Biochemist: The target is the C-terminal domain of beta-galactosidase from Nesterenkonia massiliensis.

Target sequence: MDKVLTEAGISSLRSSLLAQTPEHLHADVEMVRRQSAETSYLFVLNHNDGPVTVTADGEDLLSGEPAETGLTVPAGGVAVIAT

Starting minibinder: LAAILFLARALALFSTTTTTDDEEMELIEEMEEEIDENIEEEENEIIRDLLRLLKRVLRRAKRNRRARRFVPAYFKAAAAVFRREAEEEEEEEQ

In silico complex, binder last:
């Protein structure tokens, strides 16, 4: 997935969301976006053995913390960021 | 409404299970059936879509034992979304 986005020169939204996360960890972060008429939800799965940081508009519904300055997703953890 | 109750039951089962692989497989299959029933009853489009996502997560967990560790976390995330959507629906009815 990352290879396709890089090769095509298409927007690297994924790279922006993981800008605070070392690049070697990006491949093991799974992201799924679902959208209602009023709210966009971003599910983040961290398959790494250590934490990663996701930077996105909105707040994580599980912790209640904003993700704008970086939200830590623990090893093997999940977050759902609502915009 | 029924989807929220289903998720609460599913989370309790997965959070307390220390069972065999066969018991986990049976639980996953039962949950897939209940998800199909909830999809048919649910009128909220995002909830139905999330139920389909959960079904896909469960199918992955059946094929890949390492993926099973994410099942409780996905259910927690879906439950939070379901509560958010249910609150918005109640506000509309008032």
């Amino acid at each position: 997935m990352d290879k396709v986005l890089t090769e095509a020169g298409i927007s690297s939204l994924r790279s922006s969301l993981l800008a605070q996360t070392p690049e070697h960890l990006h491949a093991d972060v799974e992201m799924v976006r679902r959208q209602s008429a009023e709210t966009s939800y971003l599910f983040v799965l961290n398959h790494n053995d250590g934490p990663v940081t996701v930077t996105a508009d909105g707040e994580d519904l599980l912790s209640g913390e904003p993700a704008e300055t970086g939200l830590t997703v623990p090893a093997g953890g999940v977050a759902v960021i609502a915009t | 409404l029924a989807a929220i109750l289903f998720l609460a039951r599913a989370l309790a089962l997965f959070s307390t299970t220390t069972t065999t692989d066969d018991e986990e497989m049976e639980l996953i299959e039962e949950m897939e059936e209940e998800i199909d029933e909830n999809i048919e009853e649910e009128e909220n489009e995002i909830i139905r879509d999330l139920l389909r996502l959960l079904k896909r997560v469960l199918r992955r967990a059946k094929r890949n034992r390492r993926a099973r560790r994410f099942v409780p976390a996905y259910f927690k995330a879906a439950a939070a979304v379901f509560r958010r959507e249910a609150e918005e629906e109640e506000e509309e009815e008032q």

Structural biologist: Every structure and binding outcome here is computed, not measured.

Biochemist: Take V81->E, in the binder's fourth helix, where valine rests against Y41 on a target strand. Better, worse or a tie?

Structural biologist: Far worse, by prediction, than the starting design, our reference. The variant has no reliable placement on the target, so its contacts are unknown. Putting a charge against a largely nonpolar surface is probably costly. Valine stays.

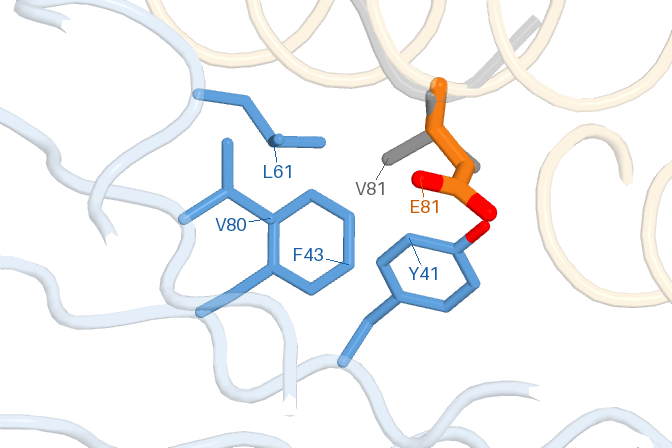
V81->E overlaid on the reference pose near target Y41, F43, L61 and V80, with the old side chain gray, the new one orange and target residues blue. Dashes in these pictures mark polar contacts in a single prediction; the text goes by what most predictions agree on, which may be fewer bonds.

Biochemist: What is the outcome of L50->Q, R56->F, E85->K and E88->L together? In helix 3, binder L50 touches target R34 and F43, and R56 lies near the like-charged R34. In helix 4, E85 hydrogen-bonds to target Y41, and E88 sits near target E38.

Structural biologist: A large reduction in predicted binding, so none is kept. The pose is uncertain. Losing a nonpolar contact and a hydrogen bond may outweigh any relief from charge repulsion, but the four effects cannot be separated.

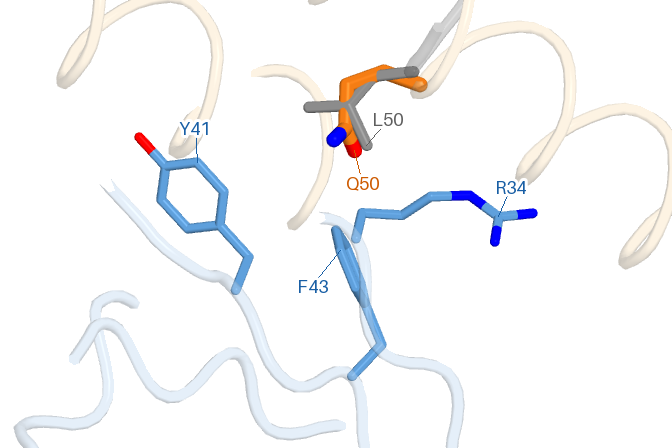
L50->Q with target R34, Y41 and F43.

Biochemist: Binder R60, in helix 3, forms a salt bridge with target E30. Does R60->Q weaken the interaction?

Structural biologist: No, the modelled interaction is essentially unaffected. Glutamine makes no lasting contact, but binder R56 now pairs with E30 and is no longer close to target R34, which may compensate. The reference keeps R60.

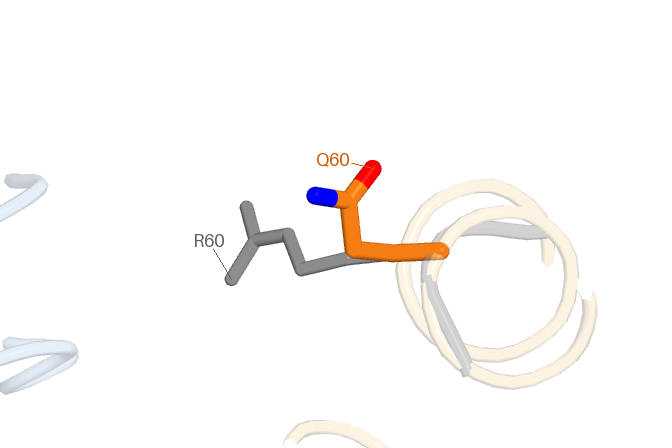
R60->Q with the earlier binder overlaid on the new pose and no target residue near enough to draw.

Biochemist: Binder K76, in helix 4, lies against L62 in a target loop. Is binding tighter, looser or the same with K76->Q?

Structural biologist: About the same, as computed. Glutamine only grazes L62. Binder R66 gains a salt bridge with the target's D49, while binder F70 and Y74 lose contact with target L45 and F43, respectively. These shifts may cancel, and the mutation is not adopted.

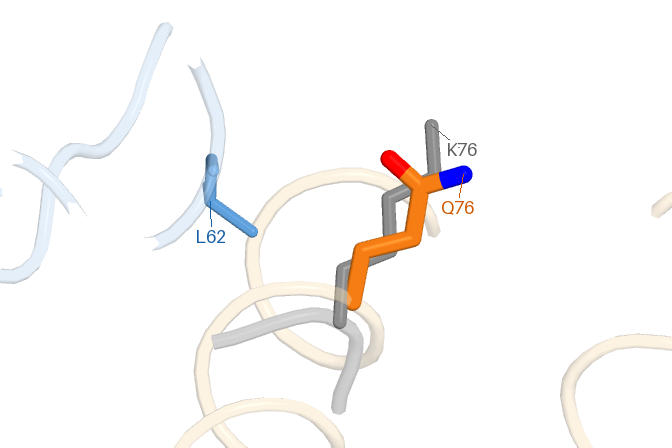
K76->Q beside target L62.

Biochemist: Back to the valine against target Y41: is V81->M a favourable change?

Structural biologist: No, it is predicted to be unfavourable, and no dependable pose emerges. Methionine is nonpolar but longer, which suggests that size matters here as well as charge. We keep valine.

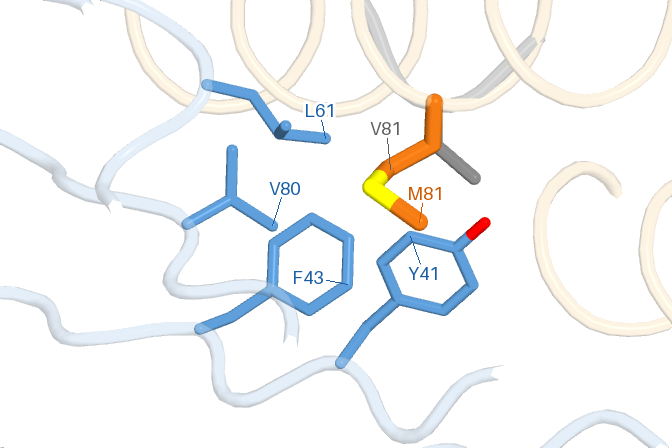
V81->M overlaid on the reference pose, with target Y41, F43, L61 and V80.

Biochemist: Binder Y74, in helix 4, covers the target's strand residues F43 and L45. Does the Y74->Q variant outperform the reference?

Structural biologist: No, it falls far behind in predicted binding and is dropped. Its position on the target is unresolved, but glutamine probably cannot replace the broad ring lying over those two hydrophobic side chains.

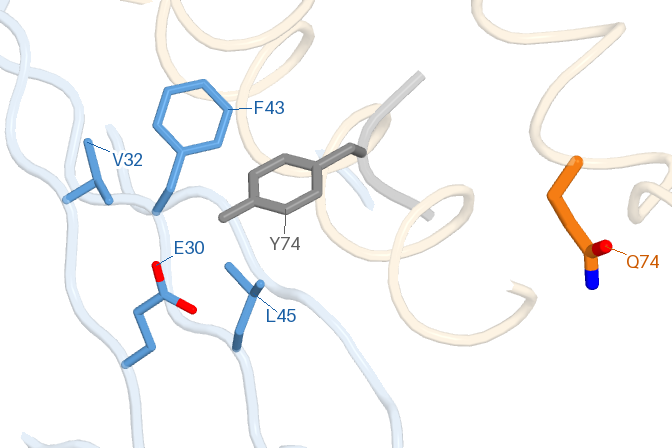
Y74->Q overlaid on the reference pose, with target E30, V32, F43 and L45.

Biochemist: Binder A80, also in helix 4, touches L61 in a target loop. Would you call A80->Y better, worse or a tie?

Structural biologist: Worse, in the predictions, with no trustworthy arrangement to inspect. Alanine may let the helix approach the loop more closely than a bulky tyrosine allows. A80 stays.

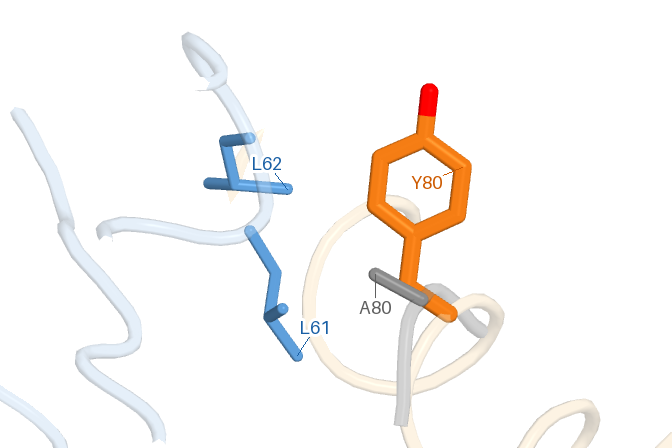
A80->Y with target L61 and L62.

Biochemist: Near the end of helix 4, binder E92 sits close to another negative charge, target E38. What does E92->W do to binding?

Structural biologist: No meaningful shift is predicted. Tryptophan finds no stable partner, and binder Y74 loses its contact with target F43. The repulsion may be mild at this end of the helix, leaving little to gain by removing it. The reference is unchanged.

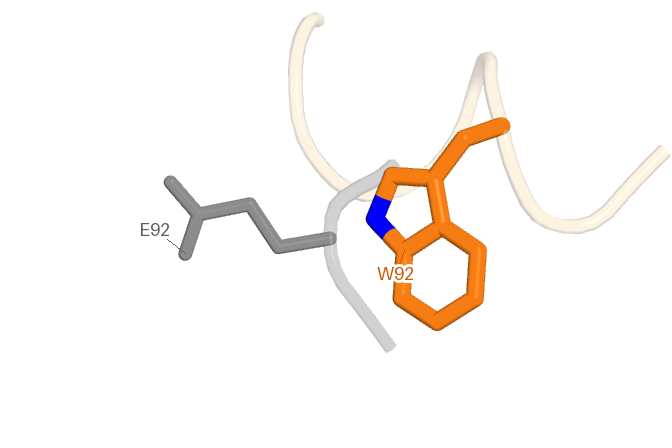
E92->W with the earlier binder overlaid on the new pose and no target residue within drawing range.

Biochemist: Y74->E replaces the binder's ring over target F43 and L45 with an acid. Does it weaken the interaction?

Structural biologist: Yes, the computed interaction is much weaker, and the binding geometry is unclear. Glutamate and glutamine both fare badly, so the likeliest shared cause is lost hydrophobic packing. Tyrosine is retained.

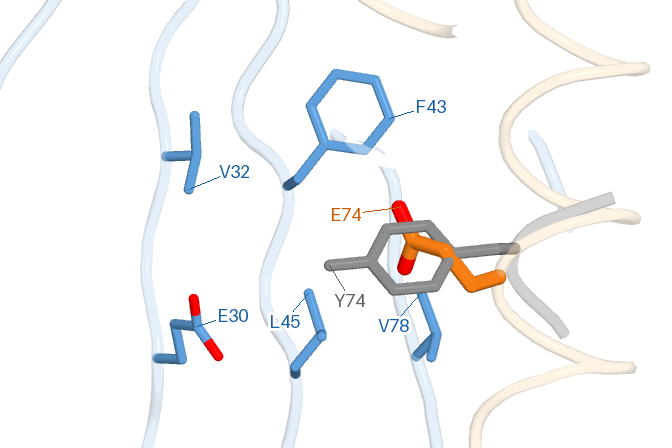
Y74->E with target E30, V32, F43, L45 and V78.

Biochemist: V81->A shortens the binder side chain that meets target Y41. What is the verdict: tighter, looser or the same?

Structural biologist: About the same, by prediction. Alanine still reaches Y41, so valine's extra methyl groups appear dispensable. With no gain, the reference keeps valine.

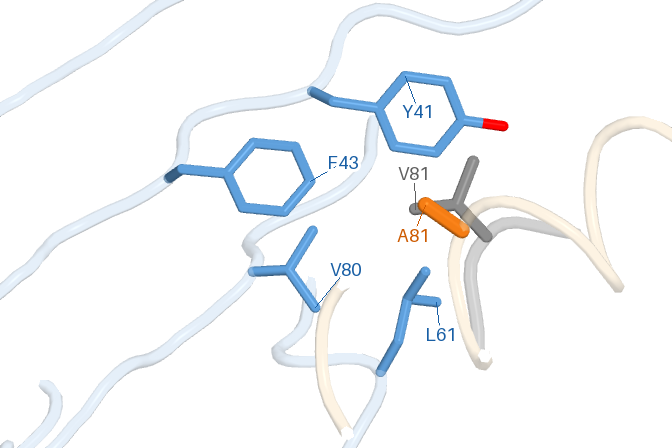
V81->A with target Y41, F43, L61 and V80.

Biochemist: V81->I instead adds a carbon at that contact with target Y41. Is that favourable?

Structural biologist: No, the prediction is unfavourable, and the variant cannot be placed with confidence. Alanine and valine are tolerated while isoleucine, methionine and glutamate are not, which points to a tight space suited to a small nonpolar group. Valine remains.

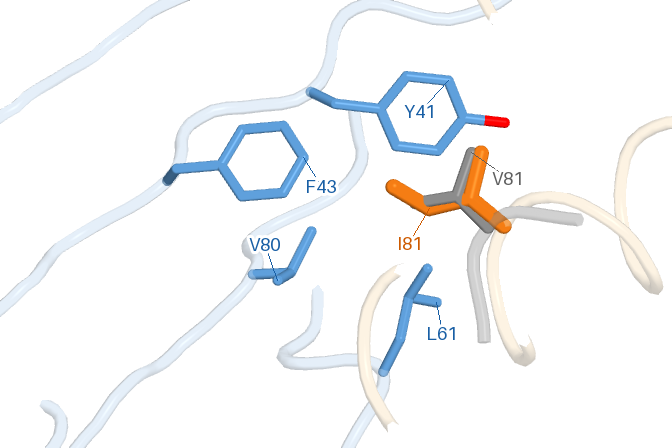
V81->I with target Y41, F43, L61 and V80.

Biochemist: Binder V57, in helix 3, has no consistent contact with the target. Does the V57->F variant outperform the reference?

Structural biologist: Yes, by a wide margin in predicted binding, and it becomes the reference. Phenylalanine reaches target L45, and binder I46 picks up a contact with target Q35. The ring probably spans a gap that valine cannot, burying more of the target's hydrophobic strand surface.

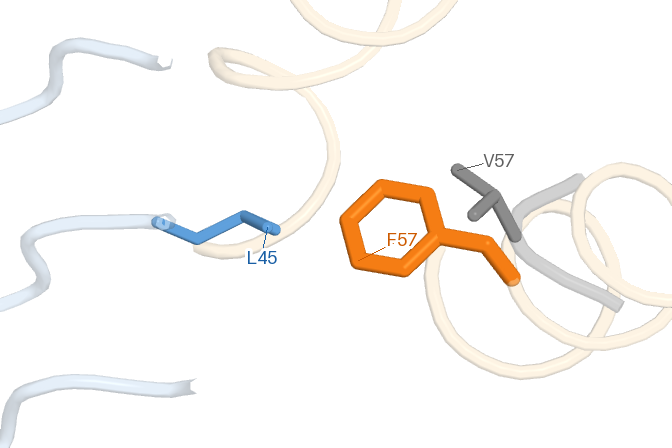
V57->F beside target L45.

Biochemist: In this reference, R84 in the binder's fourth helix leans on target Y41. Is R84->H better, worse or a tie?

Structural biologist: Far worse, as modelled, so arginine stays. Histidine touches target T39, Y41 and L61 and hydrogen-bonds to Y41, while binder L53 gains target F43. However, binder I46 loses target Q35 and Y41, and binder F70 loses target L45. The local gains may come at the expense of the fit elsewhere, though the contacts do not clearly explain so large a drop.

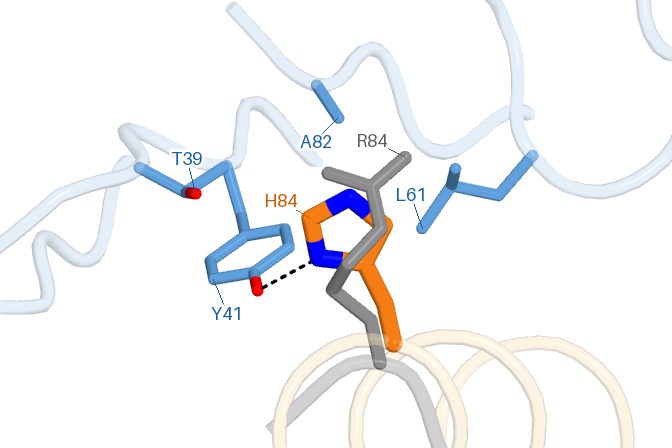
R84->H with target T39, Y41, L61 and A82.

Biochemist: Binder F70, in helix 4, sits against target L45, N46, H47, G76 and V78. What is the binding outcome of F70->M?

Structural biologist: A predicted improvement, and it joins F57 in the reference. Methionine keeps those partners except V78. Its flexible, nonpolar chain may fit this junction of strands and loop more comfortably than a rigid ring, but the contacts alone do not account for the gain.

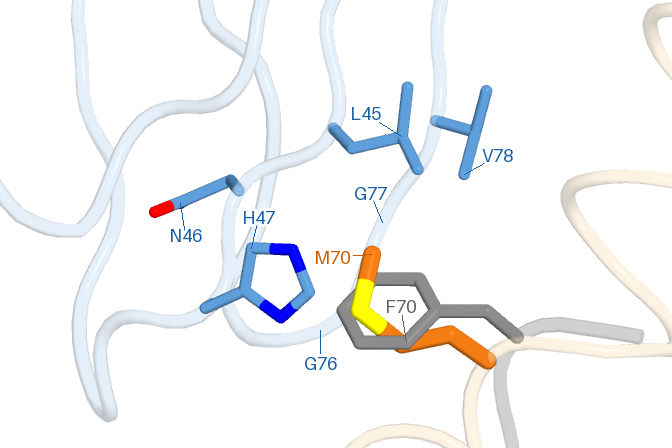
F70->M with target L45, N46, H47, G76, G77 and V78.

Biochemist: Binder R84 still rests on target Y41. Does R84->T weaken the interaction?

Structural biologist: No, binding is expected to be essentially unaffected, and the reference keeps arginine. Threonine also contacts Y41. Neither length nor positive charge seems essential, so histidine's penalty may come from its particular shape or interactions.

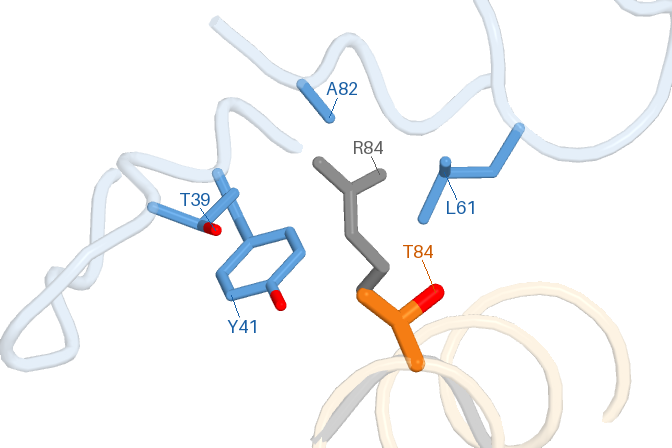
R84->T with target T39, Y41, L61 and A82.

Biochemist: Consider E23->A, I46->L, L50->V and E85->Q together. Binder E23, in helix 2, has no persistent target contact. In helix 3, I46 touches target R34, Q35, S36 and Y41, and L50 touches target R34 and F43. In helix 4, E85 lies against target Y41 and hydrogen-bonds to it and to target S36. Tighter, looser or the same?

Structural biologist: Tighter, by prediction, and all four are carried forward. A23 still has no regular partner, L46 keeps isoleucine's contacts, and V50 holds F43 but leaves R34. Q85 preserves the hydrogen bonds without packing against Y41. The binder's D49 also loses its salt bridge to target R34.

Valine keeps position 50 nonpolar, unlike the earlier glutamine, and a neutral residue at 85 may be easier to bury than an acid. Neither idea is tested alone, so no single mutation gets the credit.

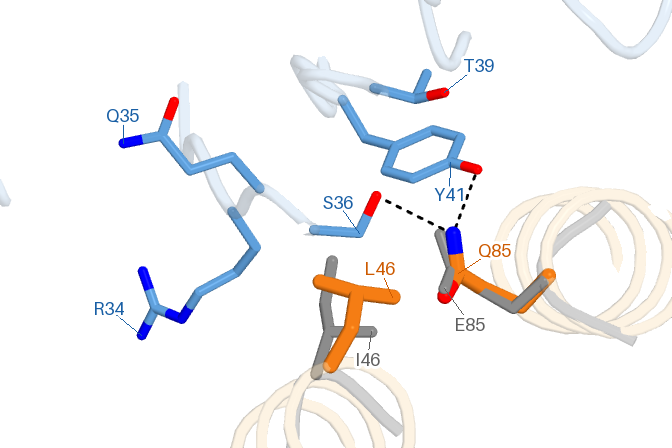
I46->L and E85->Q with target R34, Q35, S36, T39 and Y41.

Biochemist: Which design comes out best overall?

Structural biologist: That last variant, which carries E23->A, I46->L, L50->V, V57->F, F70->M and E85->Q. It is predicted to bind far better than the start, with a confidently modelled interface.

Final sequence: LAAILFLARALALFSTTTTTDDAEMELIEEMEEEIDENIEEEENELIRDVLRLLKRFLRRAKRNRRARRMVPAYFKAAAAVFRRQAEEEEEEEQ

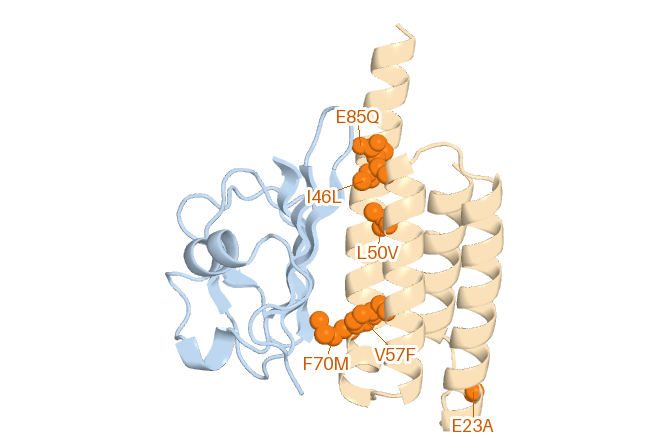
The whole final complex, with the target pale blue, the binder pale orange and side chains that differ from the start as orange spheres.

Biochemist: What does this target want from a binder?

Structural biologist: The predictions favour two helices laying nonpolar side chains across the target's strands, especially over Y41, F43, L45, V78 and V80. The clearest gains come around target L45, from phenylalanine at binder position 57 and methionine at 70. Beside them, the tyrosine ring at 74 appears important for covering target F43 and L45.

Further along helix 4, they favour small residues: alanine at 80 against target L61, and valine or alanine at 81 against target Y41. Binder A73 and A77 also lie on this surface, though neither is varied. Position 84 accepts arginine or threonine. Aliphatic residues at 46 and 50, with a glutamine at 85 hydrogen-bonding to target S36 and Y41, are supported only as part of a combination.

Replacing the binder's charges at 60, 76 or 92 makes little predicted difference. What the predictions argue against is glutamine or glutamate at 74, a bulky ring at 80, a charge or anything larger than valine at 81, and histidine at 84, despite its extra local contacts.